# Designing a minibinder for a Legionella longbeachae response regulator

The target is a response regulator from *Legionella longbeachae*.

Target sequence: MSLQFDRKNRNSTEENIVLSKNTSFAELRILIVDDNPDIIDSLSMLLRCWDVKVQAFNNGTSALTALDEFYPHIVLLDMGIPDIDGCNVAEKIRQNLQYASIKLVALTGWNQETDRVKSKASGFNEHLAKPVDISDLCKLLNKLIIE

Starting binder: DKERIKKIIEILEKMRGGNRSEFLKDFKKIMQEIKKMSDPELRDEVIDILLKLFDYYYRVASGGDEKFDDEELNELIEQVIEELKELLDKYENN

Predicted complex (target, then binder):
Amino acid sequence: MSLQFDRKNRNSTEENIVLSKNTSFAELRILIVDDNPDIIDSLSMLLRCWDVKVQAFNNGTSALTALDEFYPHIVLLDMGIPDIDGCNVAEKIRQNLQYASIKLVALTGWNQETDRVKSKASGFNEHLAKPVDISDLCKLLNKLIIE
Amino acid sequence: DKERIKKIIEILEKMRGGNRSEFLKDFKKIMQEIKKMSDPELRDEVIDILLKLFDYYYRVASGGDEKFDDEELNELIEQVIEELKELLDKYENN
Repeated sequence: MSLQFDRKNRNSTEENIVLSKNTSFAELRILIVDDNPDIIDSLSMLLRCWDVKVQAFNNGTSALTALDEFYPHIVLLDMGIPDIDGCNVAEKIRQNLQYASIKLVALTGWNQETDRVKSKASGFNEHLAKPVDISDLCKLLNKLIIE
Repeated sequence: DKERIKKIIEILEKMRGGNRSEFLKDFKKIMQEIKKMSDPELRDEVIDILLKLFDYYYRVASGGDEKFDDEELNELIEQVIEELKELLDKYENN
């Protein structure tokens, strides 16, 4: 299924500040995995202000269990979670064909080429360096919606 | 919703000179006021104005004791207050 952007939505993107004014977020389901409760709270509140449906977990095991009920479009996965390696979480998601369309975004403290190669091999679609710039997050979400 | 923007400005004015812990708590109050706004287009404009402060909040929250800078924070607060007041003036004249 193509998520082609119609002309009405394209006009909103070009005429508004690209970083934040996007009228198409309301149908998104985003799952956040991060062990910092302030990060979970702040990102969840922002995304919900844009009418995104959000679930957040502080560990990979709980996040994996929730996939059947929530069916996220996008998973924002902190690579520093304590219970299991984020790459292993991504691999487990990719092993299940019903989750093939889920977009996996790695939140990493590493900005090295080797980390990008390892995470891409594990099934991540995109990467954001921590601390996450909210404008970069918005650009990424707009990109992933179109795709 | 104009009253919520005025409340946000009041919170911002009280945030000046606060420490890291106070900043984190007060910014959560601002986000709660934004969540209560009923006009989604006005809410999006408020979010746009607050994005640079939200980005600062996110960096401070995600970095622990990382670079908390009272001068940077105060400059951001003043800029955000100015832009919010301009937004209120625009909508009160309509």

All structures and effects described here come from a prediction model, not from measurement, and real binding may differ.

## 1. What do Leu24Lys, Pro40Leu and Asp44Asn do to the starting binder?

Predicted affinity holds about level, so the start remains the running best. Binder position 24 has no steady contact either way, and Leu40 only grazes the target. Asn44 trades a faint touch on the target's Trp50 for packing against its Leu19 and Ser20, to no clear benefit.

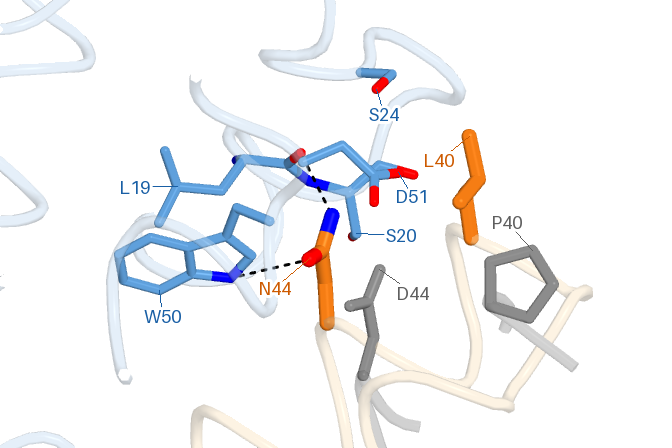
Asp44Asn and Pro40Leu near the target's Leu19, Ser20, Ser24, Trp50 and Asp51, with old side chains gray, new ones orange and target residues blue. The close-ups each come from a single predicted structure, whose polar contacts are dashed; some don't hold up in repeat predictions, and the text doesn't count them.

## 2. How do Tyr58Val, Arg59Val and Ala61Tyr fare?

Predicted affinity falls. The binder's Tyr58 had rested against the target's Ile39, Leu43, Pro131, Val132 and Ile134, but the model cannot place this design reliably. Valine may be too short for that greasy patch, or Tyr61 too bulky.

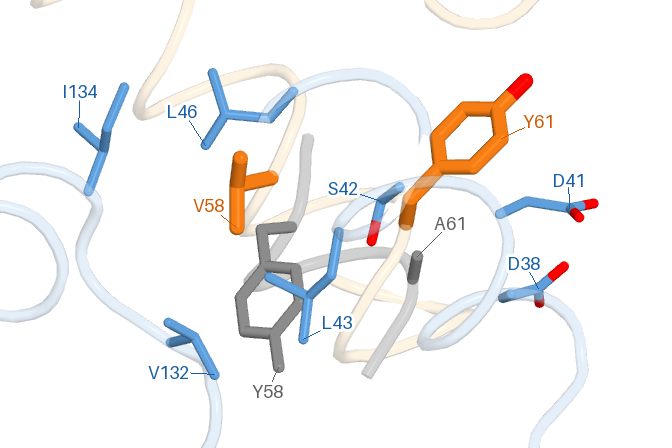
Tyr58Val and Ala61Tyr with the target's Asp38, Ser42, Leu43 and Ile134.

## 3. What about Lys35Ile, Pro40Leu and Tyr58Leu?

Predicted affinity rises sharply, making this the running best. Lys35, on the binder's second helix, hardly reached the target, whereas Ile35 packs against its Met45, Arg48 and Cys49. A hydrophobic side chain plausibly suits this surface better than a positive charge beside arginine.

The binder shifts, and Leu58, on its third helix, meets the target's Ser42, Leu43, Val132 and Ile134. Leu40 makes no lasting contact. The credit cannot be divided among the three.

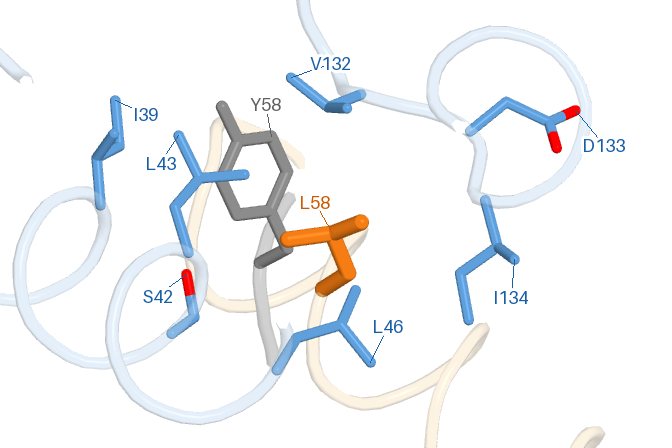
Tyr58Leu among the target's Ser42, Leu43, Val132 and Ile134.

## 4. What follows from Phe54Leu and Ser62Ala?

This pair raises predicted affinity and is carried forward. The binder's Phe54 lay against the target's Leu46 and Cys49, while Leu54 just brushes its Ile134. Ala62 keeps the target's Ile39 and Pro131 but gives up a hydrogen bond to the Val132 backbone.

These losses do not explain the gain. The smaller side chains may let the binder settle differently: it moves, and its Arg43 regains a hydrogen bond to the backbone of the target's Cys49.

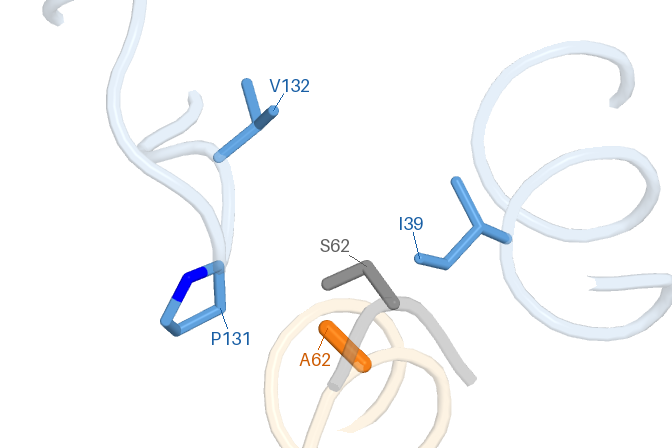
Ser62Ala beside the target's Ile39, Pro131 and Val132.

## 5. Where do Leu24Lys, Asp55Asn and Ala62Glu lead?

Predicted affinity falls. The binder's Lys24 and Glu62 form salt bridges with the target's Asp38 and Lys130 respectively, and Asn55 removes a negative charge near its Asp133. However, the binder shifts and position 62 leaves the target's Ile39. Exposed salt bridges, which compete with water, may not repay that lost packing.

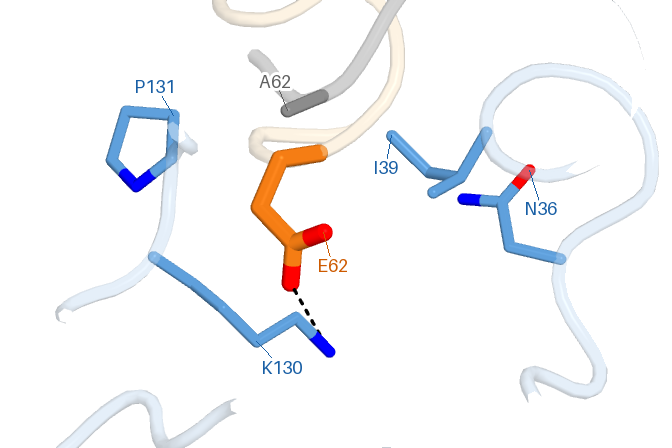
Ala62Glu with the target's Ile39, Lys130 and Pro131.

## 6. How does the binder take Ile35Asp and Glu86Ser?

The result is a steep fall in predicted affinity. Asp35 pairs with the target's Arg48 but abandons its Met45 and Cys49, and the binder moves. Binder position 86 has no steady contact before or after, so the lost isoleucine is the likelier cause.

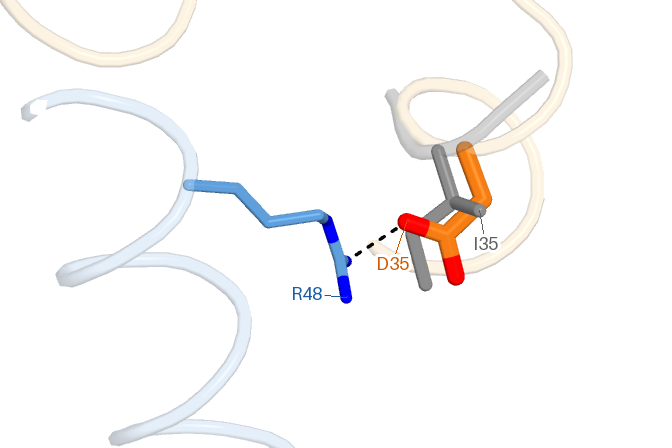
Ile35Asp by the target's Arg48, with the old binder laid onto the new pose.

## 7. What happens with Glu41Arg, Leu51Glu and Asp55Asn?

Predicted affinity rises, giving a new running best. The binder's Asp55 sat near the target's Asp133, like charge against like. Neutral Asn55 hydrogen-bonds to that aspartate and to the Ile134 backbone, probably turning repulsion into attraction.

As the binder repositions, its Glu51 packs on the target's Ile134, which Leu51 scarcely reached, and its Arg41 skims the target's Asn22. Asn55 also appeared in design 5, so it guarantees no gain.

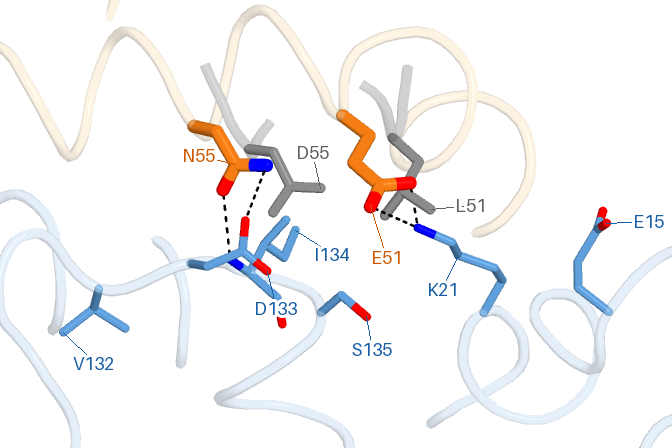
Asp55Asn and Leu51Glu near the target's Asp133, Ile134 and Ser135.

## 8. What comes of Met31Ser, Asp44Asn and Tyr57Phe?

Predicted affinity falls a long way. The binder's Met31 spanned the target's Met45 and Leu46, but Ser31 reaches only Met45, which also loses the binder's Gln32 and Ile35. Asn44 moves its hydrogen bonding from the target's Asn22 and Thr23 backbone to Lys21, and Phe57 adds a Met45 contact. Thinner hydrophobic packing around position 31 seems the likeliest cost.

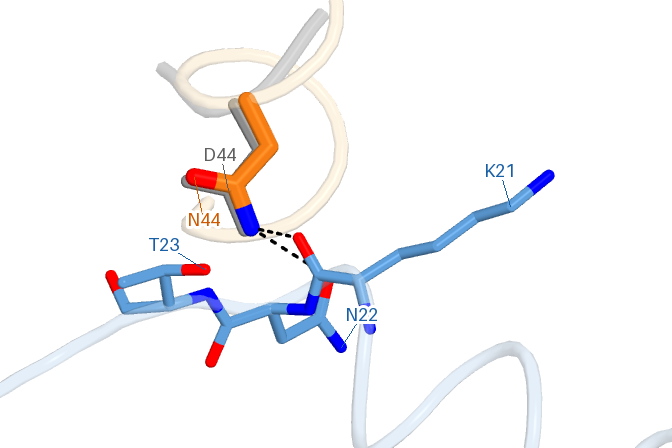
Asp44Asn beside the target's Lys21, Asn22 and Thr23.

## 9. And Met31Ala with Glu51Leu?

Again, predicted affinity falls heavily. The binder's Leu51 keeps the contact with the target's Ile134, but Ala31 loses its Leu46, and the binder's Ile35 comes away from its Met45. Alanine is nonpolar and favors helices, so what is missing is probably methionine's reach.

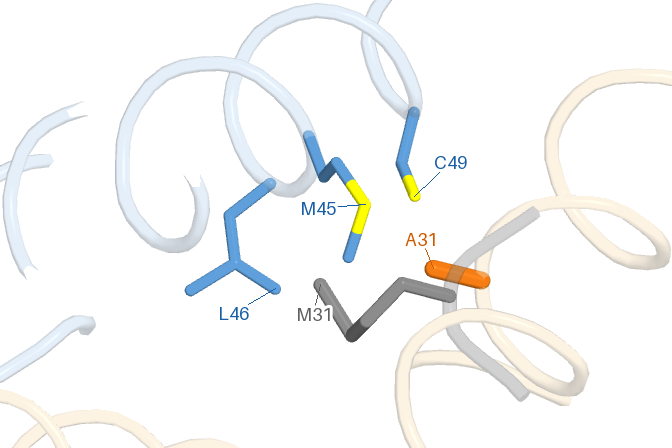
Met31Ala facing the target's Met45, Leu46 and Cys49.

## 10. What does pairing Leu24Lys with Met31Ser do?

It brings a large fall in predicted affinity. The binder's Lys24 turns a faint contact with the target's Asp38 into a salt bridge, while Ser31 lets go of the target's Leu46. Leu24Lys was part of a neutral set in design 1, so suspicion rests on position 31.

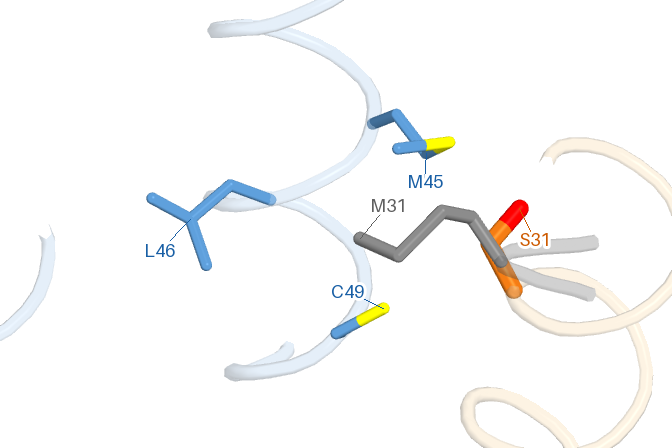
Met31Ser with the target's Met45, Leu46 and Cys49.

## 11. What is the effect of Ile35Glu, Leu40Ala and Ala61Met?

Predicted affinity falls sharply. The binder's Glu35 keeps the target's Arg48 but loses its Met45 and Cys49, echoing design 6. Position 40 stays marginal, and Met61 extends from the target's Asp38 to its Ser42. Once more, a charge seems a poor substitute for isoleucine.

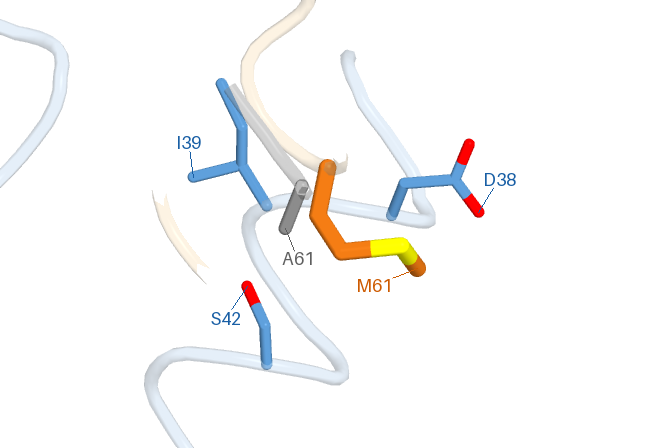
Ala61Met near the target's Asp38, Ile39 and Ser42.

## 12. How do Arg43His, Ile47Tyr and Asn55Phe play out?

Predicted affinity falls far, and the model finds no dependable placement. The binder's Arg43 had bonded to the target's Cys49 backbone and Asp51, links that the shorter histidine may not sustain. Phenylalanine cannot supply Asn55's side-chain hydrogen bonds, and tyrosine adds bulk where Ile47 touched only lightly. Any of these could be responsible.

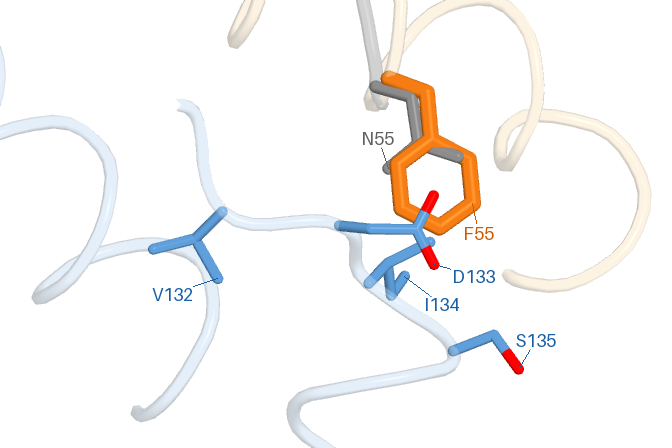
Asn55Phe by the target's Asp133 and Ile134, with the variant laid onto the earlier design's pose.

## 13. What do Asp44Asn and Arg59Lys bring?

Predicted affinity is essentially unchanged, and design 7 stays the running best. The binder's Lys59 lies on the target's Pro131 as arginine did. Asn44 still touches the target's Asn22 but drops the hydrogen bonds to the Asn22 and Thr23 backbone, which therefore look dispensable.

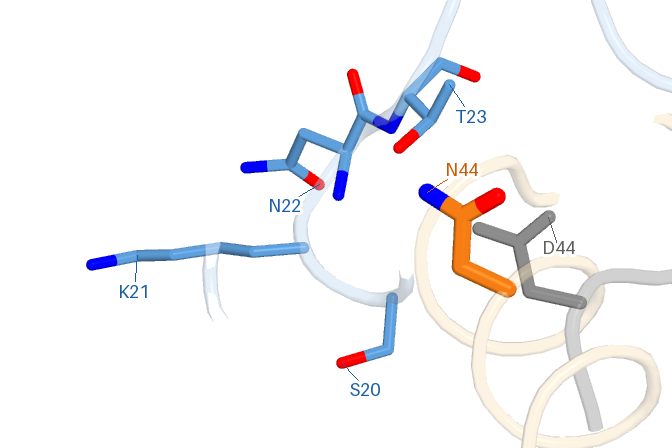
Asp44Asn with the target's Ser20, Lys21, Asn22 and Thr23.

## 14. What about Arg41Glu, Asp44Phe and Glu78Arg?

Predicted affinity stays about where it was, so nothing is carried forward. The binder's Phe44 leaves the target's Asn22 loop for its Trp50, perhaps an even trade of hydrogen bonds for aromatic packing. Neither Glu41 nor Arg78 engages the target steadily.

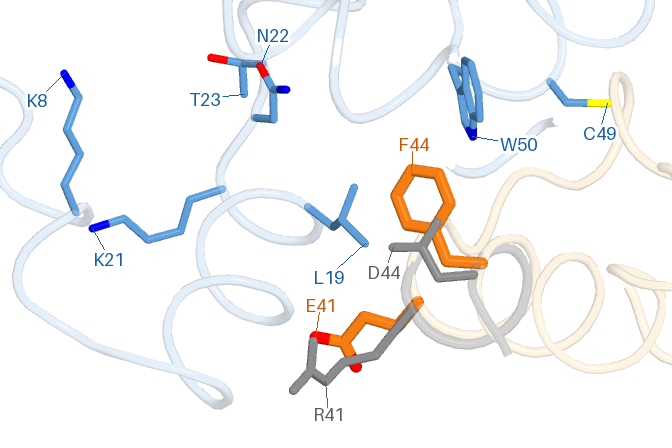
Asp44Phe and Arg41Glu near the target's Asn22, Thr23 and Trp50.

## 15. How do Tyr57Ala, Leu58Asn and Arg59His turn out?

Together they lower predicted affinity. The binder's Ala57 loses the target's Ser42, while His59 keeps its Pro131. Asn58 hydrogen-bonds to the target's Ser42 and Val132 backbone, but the binder's Ala62 slips off the target's Ile39. The new polar bonds apparently do not make up for the lost packing.

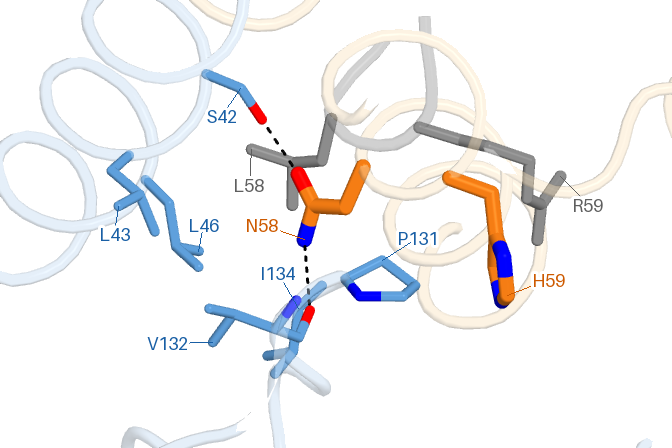
Leu58Asn and Arg59His beside the target's Ser42, Pro131 and Val132.

## 16. What happens with Met31Ala, Gln32Lys and Ala61Val?

Predicted affinity falls steeply. The binder's Ala31 again loses the target's Leu46, and Lys32 keeps only a glancing contact with its Met45. Val61 adds contacts with the target's Ile39 and Ser42, without rescuing the design. Every design that shortens Met31 falls hard, though none changes it alone.

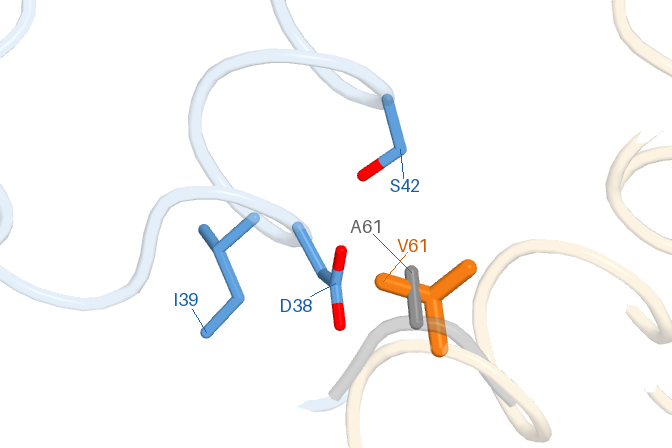
Ala61Val against the target's Asp38, Ile39 and Ser42.

## What does this target want from a binder?

Design 7 is the best overall, with a confidently modelled interface and predicted affinity far above the start. It carries Lys35Ile, Pro40Leu, Glu41Arg, Leu51Glu, Phe54Leu, Asp55Asn, Tyr58Leu and Ser62Ala.

Final binder: DKERIKKIIEILEKMRGGNRSEFLKDFKKIMQEIIKMSDLRLRDEVIDILEKLLNYYLRVAAGGDEKFDDEELNELIEQVIEELKELLDKYENN

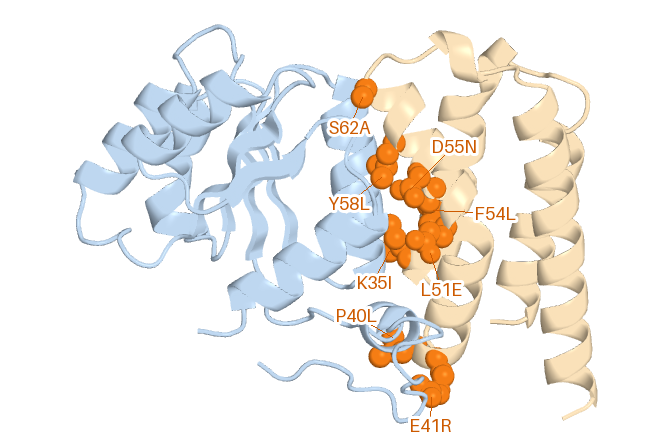
The final complex, with the target pale blue, the binder pale orange and side chains that differ from the start as orange spheres.

The predictions favor hydrophobic cover for the target's Met45, Leu46 and Cys49, supplied by a long methionine at binder position 31 and isoleucine at 35. On the binder's third helix, they favor leucine at 54 by the target's Ile134, Tyr57 and Leu58 against its Ser42, and a small alanine at 62 on its Ile39 and Pro131.

The favored polar partners are a neutral asparagine at binder position 55 facing the target's Asp133, and arginine at 43 reaching its Asp51 and Cys49 backbone. Binder position 44 accepts varied side chains, and 59 takes arginine or lysine.

Since mutations came in groups, each preference is an inference. The predictions argue most strongly against shortening the binder's Met31 or making position 35 acidic, and more broadly against giving up hydrophobic packing to gain a salt bridge or hydrogen bond.